The target was a DUF4258 domain-containing protein from Corynebacterium.

Target sequence: MAEQGIGPDNSVNYIAKGNPSRPPNYVAGITPHAQKRMAERGVSREQVIDAVAAPDRYLWSSENNTWNVARGNLRIAINNNAWVVTVIKLR

Starting antibody Fv (chains H: and L:, each numbered sequentially; target residues carry no prefix): VH: QVQLVQSGAEVKKPGSSVKVSCKASGGIFALYAISWVRQAPGQGLEWMGGIVPFFEIINYAQKFQGRVTITADESTSTAYMELSSLRSEDTAVYYCARGLREFPDEDGDVNYTLDIWGQGTTVTVSS VL: QSALTQPASVSASPGQSITISCTGTSSDIGRYDSVSWYQQHPGKAPKLLIFDVSKRPSGVSHRFSGSKSGNTASLTISGLQAEDEADYYCSSSAGGNRLVFGTGTKVTVL

In silico complex, binder last:
Amino acid sequence: MAEQGIGPDNSVNYIAKGNPSRPPNYVAGITPHAQKRMAERGVSREQVIDAVAAPDRYLWSSENNTWNVARGNLRIAINNNAWVVTVIKLR
Amino acid sequence: QVQLVQSGAEVKKPGSSVKVSCKASGGIFALYAISWVRQAPGQGLEWMGGIVPFFEIINYAQKFQGRVTITADESTSTAYMELSSLRSEDTAVYYCARGLREFPDEDGDVNYTLDIWGQGTTVTVSS
Amino acid sequence: QSALTQPASVSASPGQSITISCTGTSSDIGRYDSVSWYQQHPGKAPKLLIFDVSKRPSGVSHRFSGSKSGNTASLTISGLQAEDEADYYCSSSAGGNRLVFGTGTKVTVL
């Protein structure tokens, strides 16, 4: 278990040594910003959980320290502590 | 150091199409906004549209809607702009340019600030 | 969608300061802090000078500064030098779905 700490707001220093080769496959939390975006875009918590669990593809953002996860028309930014930081729904 | 290298100059007849390529090297391509900007001789800069490849987000300037198609190939780190139904007024230098930051940022809106510019591709439309 | 309005030309002597205005509306400049400025020398691609109204990329001289008030953004070039003779364009990335350029300003160093 390389991941340390649950509670990403104050635990940024718990980011695992070395970047994982893939995103988390579960959701530990959803930031207030991401929740707002989900409400605005009609995206349910279940859709986010399912997309993170079974992504079509993903790509690491070194500038944002997040994984970008794609599933269907969803794009989800999730950090290495398994917190969803933004949700985008394509048309 | 990131570079954008565009395809070479083109001479086209009215009514034809042109497709310009923009290959990124030395950095991440798929998370940035890639824009196309043109400049007719002696004229100002004009944004045509842009793409964020990984996210498949494409926006076109209203003036070019229906004539321009912007695409990207993540496997080759190459963006493309195709302009159809060419007229003499389309004679210009066409630039690609990469956004300043990886999308998405905190706001989740695409920021089209243009940091890295290609060398430009001259397209001449004449009879 | 109208271009942002800039003066067609501005001139000054070496060592002086100039200010270039860029005027739009609340929907492109007033509501957003996404104004950028570009410098373009003849025959060359534009170069980013200022982003997010007032921020300079690494390697851009401190002689270039940006500001915004209401629907008008401004670029100030202090200590004008011969190499500052170029065309200058503002832009705004308003609403996350478009980029609008200004009409451009030719700066002449007398």

All structures and binding effects described here were computed, and none was measured.

The first design put proline in place of H:Glu102, a CDR-H3 residue that packed against and hydrogen-bonded to Ser61 and Glu63, despite sharing the latter's charge. Predicted affinity decreased, so the starting antibody remained the reference. Proline only rested against Glu63. With neither a polar side chain nor a backbone NH, it could not keep the hydrogen bonds, which probably outweighed any relief from repulsion.

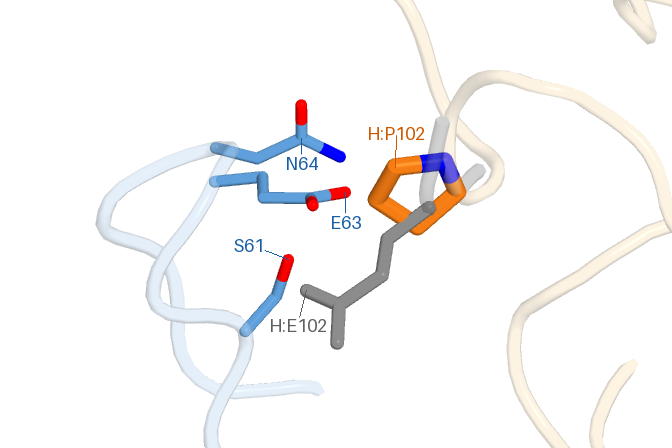
Proline (orange) in place of H:Glu102 (gray, overlaid on the new pose), with target Ser61, Glu63 and Asn64 in blue. Here and below, any dashes link polar atoms that lie close in one sampled model; the text goes by what most predictions agree on, which may be fewer bonds.

Design 2 combined threonine in place of H:Ile28 (CDR-H1), proline in place of H:Glu106 (CDR-H3) and aspartate in place of L:Gly96 (CDR-L3). Only H:Glu106 had a steady contact, a backbone hydrogen bond to His33. The set was predicted to be helpful and became the reference. Proline kept that bond, the other new residues stayed clear of the target, and H:Phe54 stopped packing on Arg75. Proline may have stiffened the loop, but no swap could be credited individually.

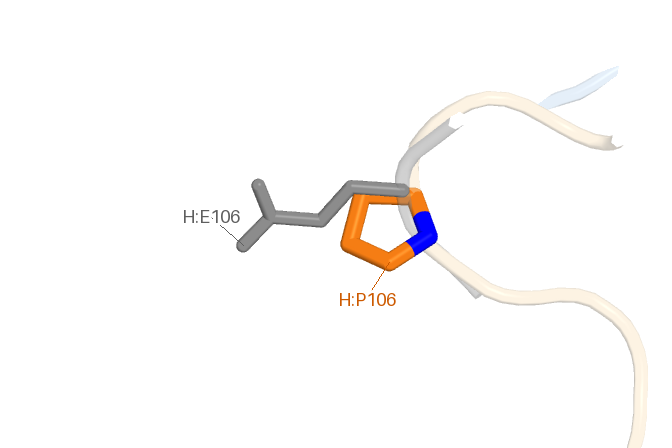
Proline in place of H:Glu106, with no target residue near enough to show.

Next came isoleucine in place of H:Ala30, a CDR-H1 residue that grazed Leu59. The swap was computed to be strongly unfavorable. Isoleucine did pack against Leu59, so the contacts did not explain the loss; its branched bulk may have strained the loop.

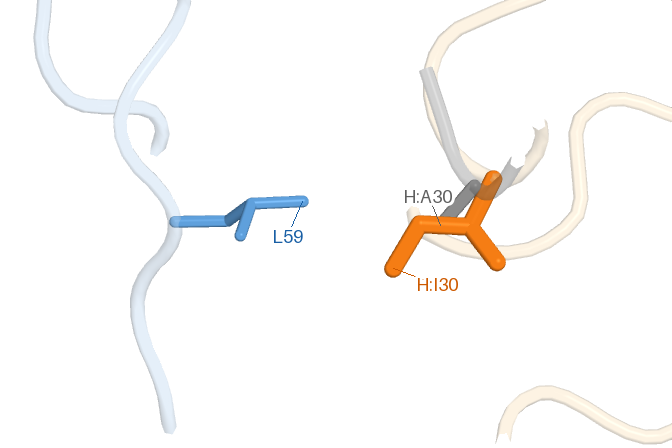
Isoleucine in place of H:Ala30, beside Leu59.

Design 4 had threonine in place of L:Arg98, which made no lasting target contact from CDR-L3. This was predicted to be harmless but brought no clear gain, and the reference was unchanged. Threonine also stayed off the target, consistent with a position outside the interface.

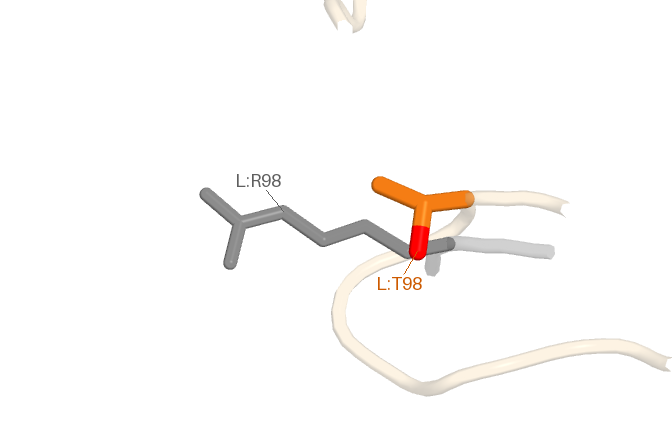
Threonine in place of L:Arg98, with no target residue in range.

In CDR-H2, histidine was tried in place of H:Phe54. The phenylalanine lay against the strand residues Arg57, Tyr58, Leu59, Asn68 and Ala70, and its backbone hydrogen-bonded to Arg57 and Arg75. Predicted affinity decreased sharply. The variant could not be placed on the target with confidence, leaving its contacts unknown. A smaller, more polar ring was probably a poor match for the nonpolar parts of this patch.

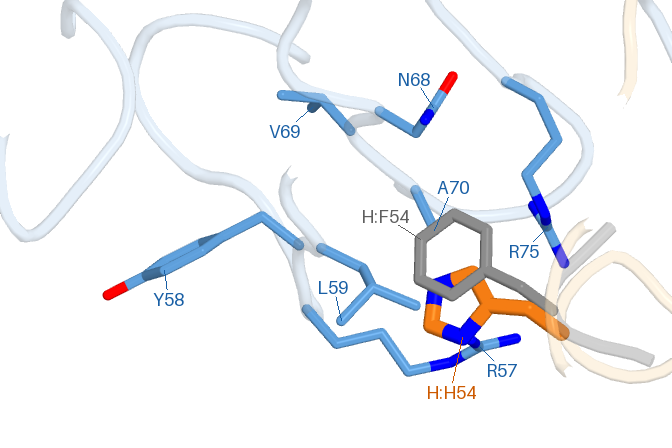
Histidine in place of H:Phe54, overlaid on the earlier pose, with Arg57, Tyr58, Leu59, Asn68, Val69, Ala70 and Arg75.

Design 6 used tryptophan in place of H:Phe54, on the same strand patch. It was predicted to be very harmful. The larger ring covered the old partners plus Val69 and Arg75, but lost the backbone bond to Arg57. H:Phe55 left Asn68, H:Glu56 lost its salt bridge to Arg57 while reaching Leu90, and H:Glu102 lost a bond to the Glu63 backbone. The extra bulk apparently came at its neighbors' expense.

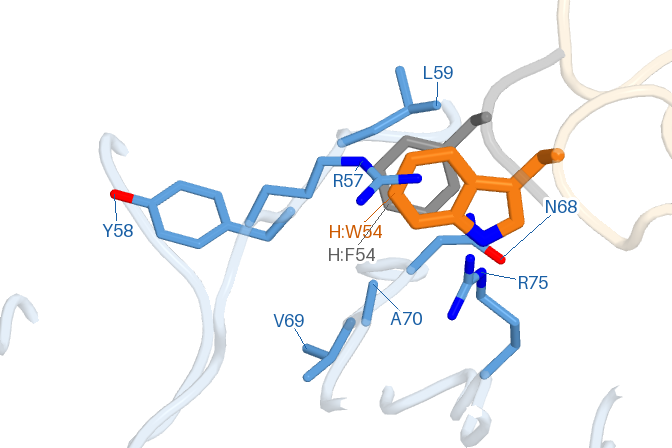
Tryptophan in place of H:Phe54, among Arg57, Tyr58, Leu59, Asn68, Val69, Ala70 and Arg75.

Design 7 placed proline in place of H:Leu100, an early CDR-H3 residue with no steady target contact. Predicted affinity increased, and this became the reference. Proline only brushed Glu63, so the benefit more likely came from restricting the backbone and holding the long loop in a useful shape.

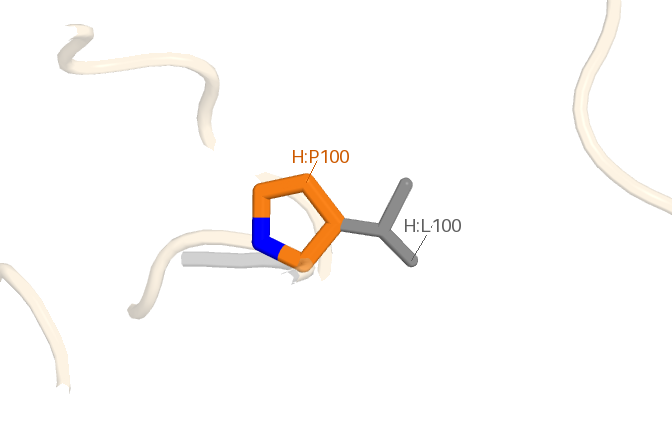
Proline in place of H:Leu100, with no target residue close enough to draw.

Tyrosine in place of H:Phe54 added a hydroxyl to the ring lying on Arg57, Tyr58, Leu59, Asn68 and Ala70. The result was computed to be highly unfavorable. Tyrosine hydrogen-bonded to the Asn68 backbone but lost Tyr58, Ala70 and the backbone bond to Arg57. The H:Phe55 backbone bond to Arg75 and the H:Asp107 salt bridge to Arg37 also disappeared. Accommodating the hydroxyl seemingly pulled the ring from its seat.

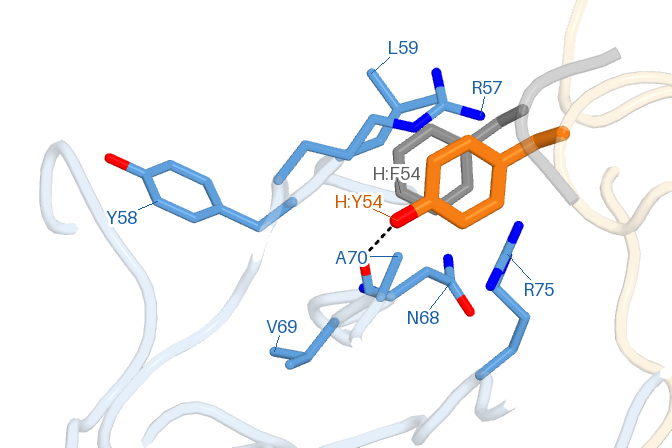
Tyrosine in place of H:Phe54, with Arg57, Tyr58, Leu59, Asn68, Val69, Ala70 and Arg75.

Design 9 carried threonine in place of H:Asp105, which lightly touched Thr86 from CDR-H3. The swap was predicted to be harmful. Threonine made no steady contact, H:Glu102 lost bonds to Ser62 and Asn64, and H:Phe55 lost its bond to Arg75. These indirect losses suggested that aspartate helped shape the loop.

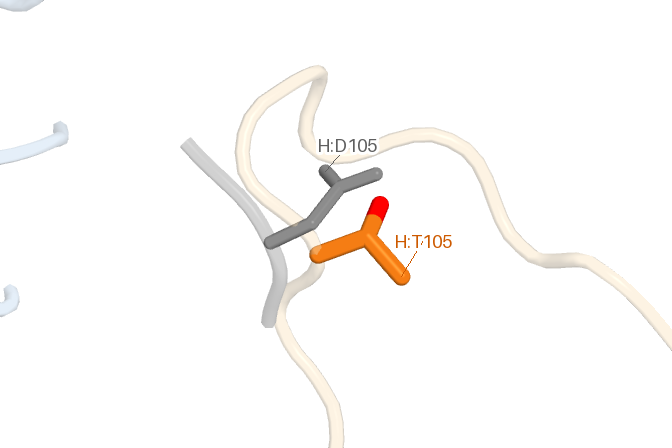
Threonine in place of H:Asp105, with no target residue nearby to show.

Design 10 tested glutamate in place of H:Phe54, whose ring covered the strand patch beside Arg57. Predicted affinity decreased steeply, and no reliable bound arrangement emerged. Even with arginines nearby, a carboxylate was evidently no substitute for a broad nonpolar face.

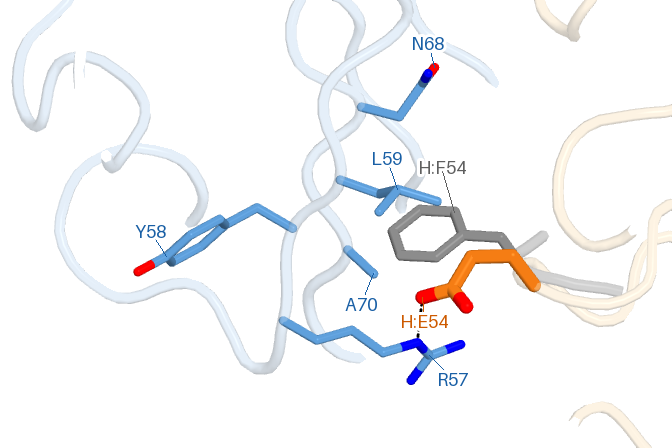
Glutamate in place of H:Phe54, near Arg57, Tyr58, Leu59, Asn68 and Ala70.

Design 11 changed CDR-H3, with histidine in place of H:Arg101, threonine in place of H:Glu102 and threonine in place of H:Asp107. The arginine had skimmed Glu63, the glutamate had hydrogen-bonded along Ser61 to Asn64, and the aspartate had held Arg37 by a salt bridge and a backbone bond. Together the swaps were computed to be unfavorable. The binder shifted, and histidine took over contacts with Ser61 and Glu63, while the threonines merely grazed Asn64 and Arg37. H:Phe54 gained Val69 but lost Tyr58 and its bond to Arg57. The new contacts probably did not replace those of the acidic residues.

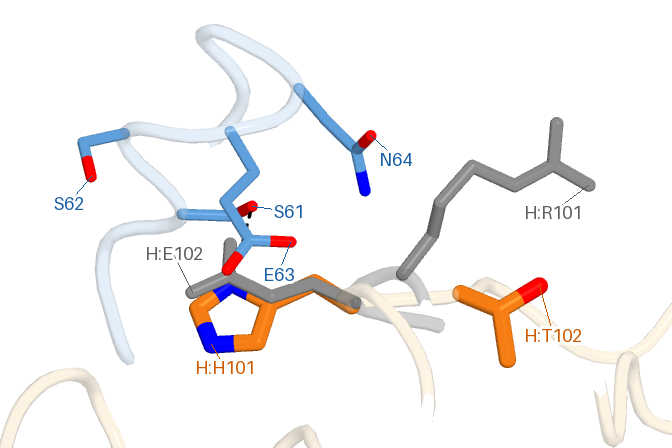
Histidine in place of H:Arg101 and threonine in place of H:Glu102, beside Ser61, Ser62, Glu63 and Asn64.

Design 12 brought together tyrosine in place of H:Leu31, isoleucine in place of H:Pro104 and asparagine in place of H:Gly108. The leucine had packed on Leu59 and Ser61, the proline had rested on Thr86 with a backbone bond to Asn64, and the glycine had brushed Thr86 and Ile88. The combination was predicted to be severely harmful. Tyrosine added hydrogen bonds to Leu59 and Asn68, isoleucine packed only on Asn64, and asparagine made no steady contact. The binder moved, pulling H:Tyr32 off Glu63 and H:Phe54 off Arg57 and Tyr58. Either the larger ring or an altered CDR-H3 backbone could have been responsible.

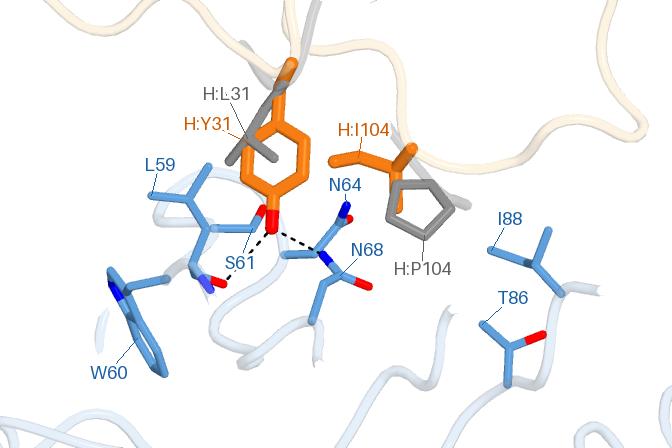
Tyrosine in place of H:Leu31 and isoleucine in place of H:Pro104, with Leu59, Trp60, Ser61, Asn64, Asn68, Thr86 and Ile88.

Design 13 had isoleucine in place of H:Phe54, arginine in place of H:Pro100 and leucine in place of H:Gly108. Phenylalanine had filled the strand patch, while proline had just reached Glu63, and glycine Thr86 and Ile88. A large decrease in predicted affinity followed. Isoleucine kept the backbone bond to Arg57 but packed only on Leu59; arginine and leucine just skimmed Glu63 and Arg37, respectively. H:Glu56 lost its salt bridges to Arg57 and Arg75. Losing the ring was a likely cause, though the other swaps may have contributed.

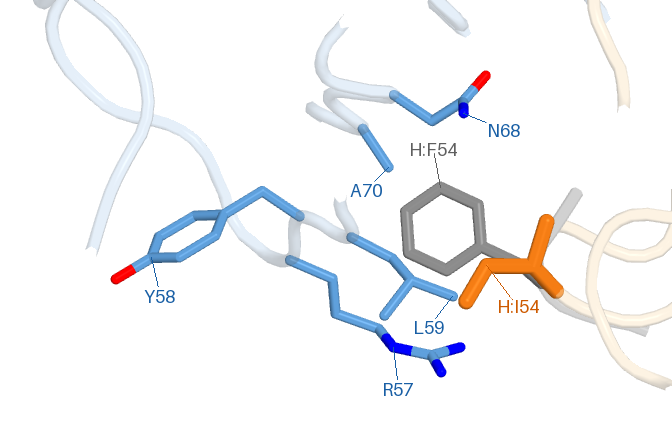
Isoleucine in place of H:Phe54, with Arg57, Tyr58, Leu59, Asn68 and Ala70.

Design 14 paired methionine in place of H:Leu31 with tyrosine in place of H:Phe55 and added serine in place of H:Asp109. The leucine had lain on Leu59 and Ser61, the phenylalanine on Asn68, Arg75 and Ile88, and the aspartate had formed a salt bridge with Arg41. This set was computed to be strongly unfavorable. Methionine moved to Asn68, tyrosine kept the packing but traded a backbone bond to Arg75 for a bond to Asn68, and serine lost Arg41. H:Phe54 and H:Glu56 also lost polar contacts with Arg57. The missing charge pairs plausibly mattered, but the swaps could not be separated.

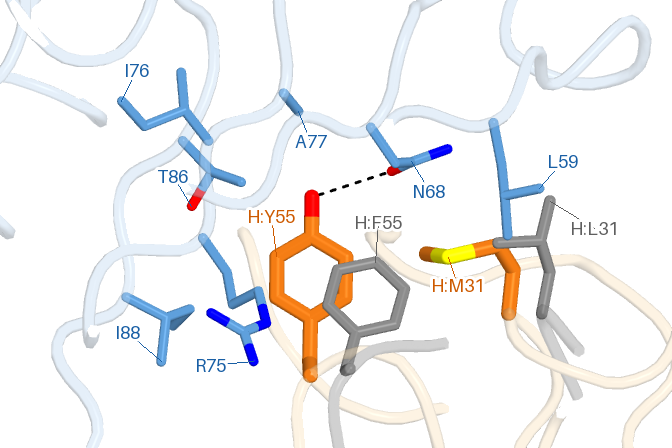
Methionine in place of H:Leu31 and tyrosine in place of H:Phe55, with Leu59, Asn68, Arg75, Ile76, Ala77, Thr86 and Ile88.

Design 15 put valine in place of H:Ala33, a CDR-H1 residue with no steady target contact. The swap was predicted to be helpful and was carried into the reference. Valine also stayed off the target, but H:Thr28 now packed on Leu59 and the H:Asp105 backbone bonded to Thr86, while H:Pro106 lost its bond to His33. The larger side chain may have adjusted the loops from within the antibody.

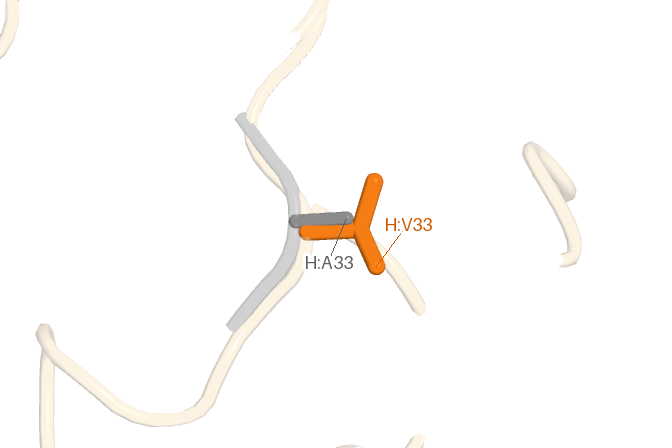
Valine in place of H:Ala33, with no target residue within drawing range.

Design 16 contained tyrosine in place of H:Glu56, glycine in place of H:Asn59 and glycine in place of H:Asp105. The glutamate had formed salt bridges with Arg57 and Arg75, the asparagine had no steady partner, and the aspartate's backbone had bonded to Thr86. Predicted affinity decreased greatly. Tyrosine only grazed Leu90, and neither glycine engaged the target. Although H:Glu74 picked up Arg57, removing the charge between the arginines probably hurt, and the glycines may have loosened their loops.

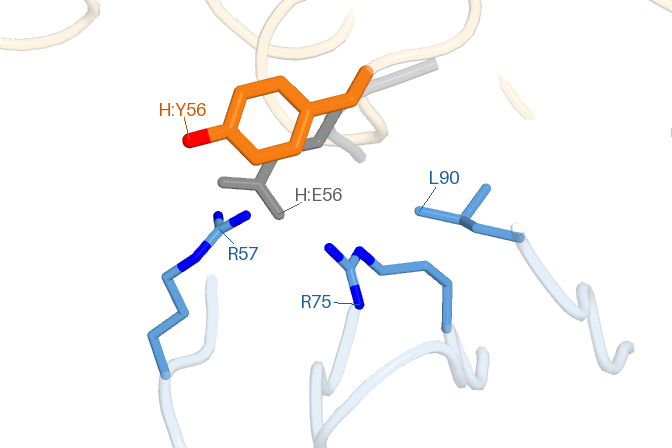
Tyrosine in place of H:Glu56, near Arg57, Arg75 and Leu90.

Design 17 combined leucine in place of H:Asn59, glutamate in place of H:Pro100 and glutamine in place of L:Asn97. Of the old residues, only proline reached the target, brushing Glu63. The swaps were predicted to be very harmful. Glutamate likewise brushed Glu63 and the others stayed clear, while H:Thr28 left Leu59, H:Ile57 left Leu90 and H:Phe55 lost its bond to Arg75. Losing proline's rigidity and adding a like charge near Glu63 offered a possible, unisolated explanation.

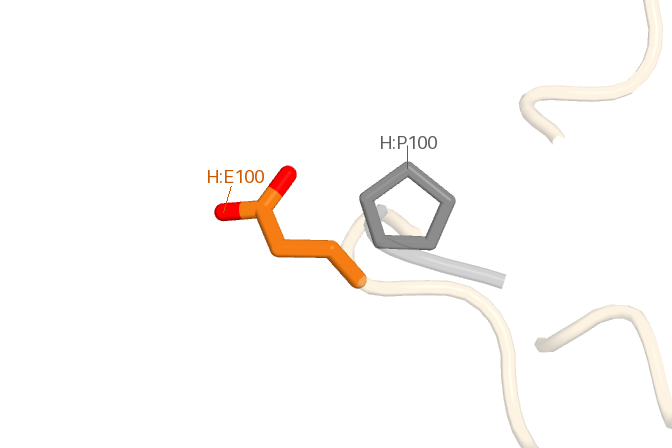
Glutamate in place of H:Pro100, with no target residue close enough to show.

Design 15 was the best overall, with a confidently modelled interface and a large increase in predicted affinity over the start. It carried H:Thr28, H:Val33, H:Pro100, H:Pro106 and L:Asp96.

Final sequence: VH: QVQLVQSGAEVKKPGSSVKVSCKASGGTFALYVISWVRQAPGQGLEWMGGIVPFFEIINYAQKFQGRVTITADESTSTAYMELSSLRSEDTAVYYCARGPREFPDPDGDVNYTLDIWGQGTTVTVSS VL: QSALTQPASVSASPGQSITISCTGTSSDIGRYDSVSWYQQHPGKAPKLLIFDVSKRPSGVSHRFSGSKSGNTASLTISGLQAEDEADYYCSSSAGDNRLVFGTGTKVTVL

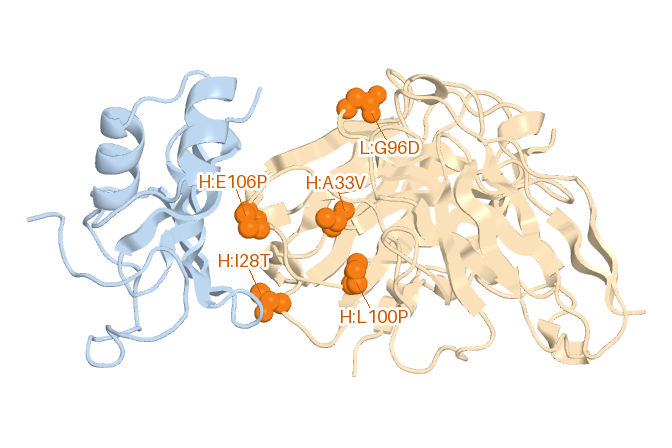
The final complex, with the target in pale blue, the binder in pale orange and side chains changed from the start as orange spheres.

The predictions favored a heavy-chain interface built around phenylalanine at H:54, lying on Arg57, Tyr58, Leu59, Asn68 and Ala70; every substitute tried there fared much worse. Further nonpolar packing came from H:Leu31 on Leu59, H:Phe55 and H:Phe103 on Ile88, and H:Pro104 on Thr86. Acidic side chains suited the target's arginines, with H:Glu56 at Arg57 and Arg75, and H:Asp109 at the helical Arg37 and Arg41 beside H:Asp107, although these were replaced only in combinations. The stretch from Ser61 to Asn64 favored hydrogen-bonding partners, supplied by H:Glu102 and H:Tyr32.

Beyond these contacts, the predictions favored indirect support from proline at H:100, valine at H:33 and aspartate at H:105. They argued against added bulk at H:30, changes to the size or polarity of the H:54 ring, and new contacts gained by displacing established ones.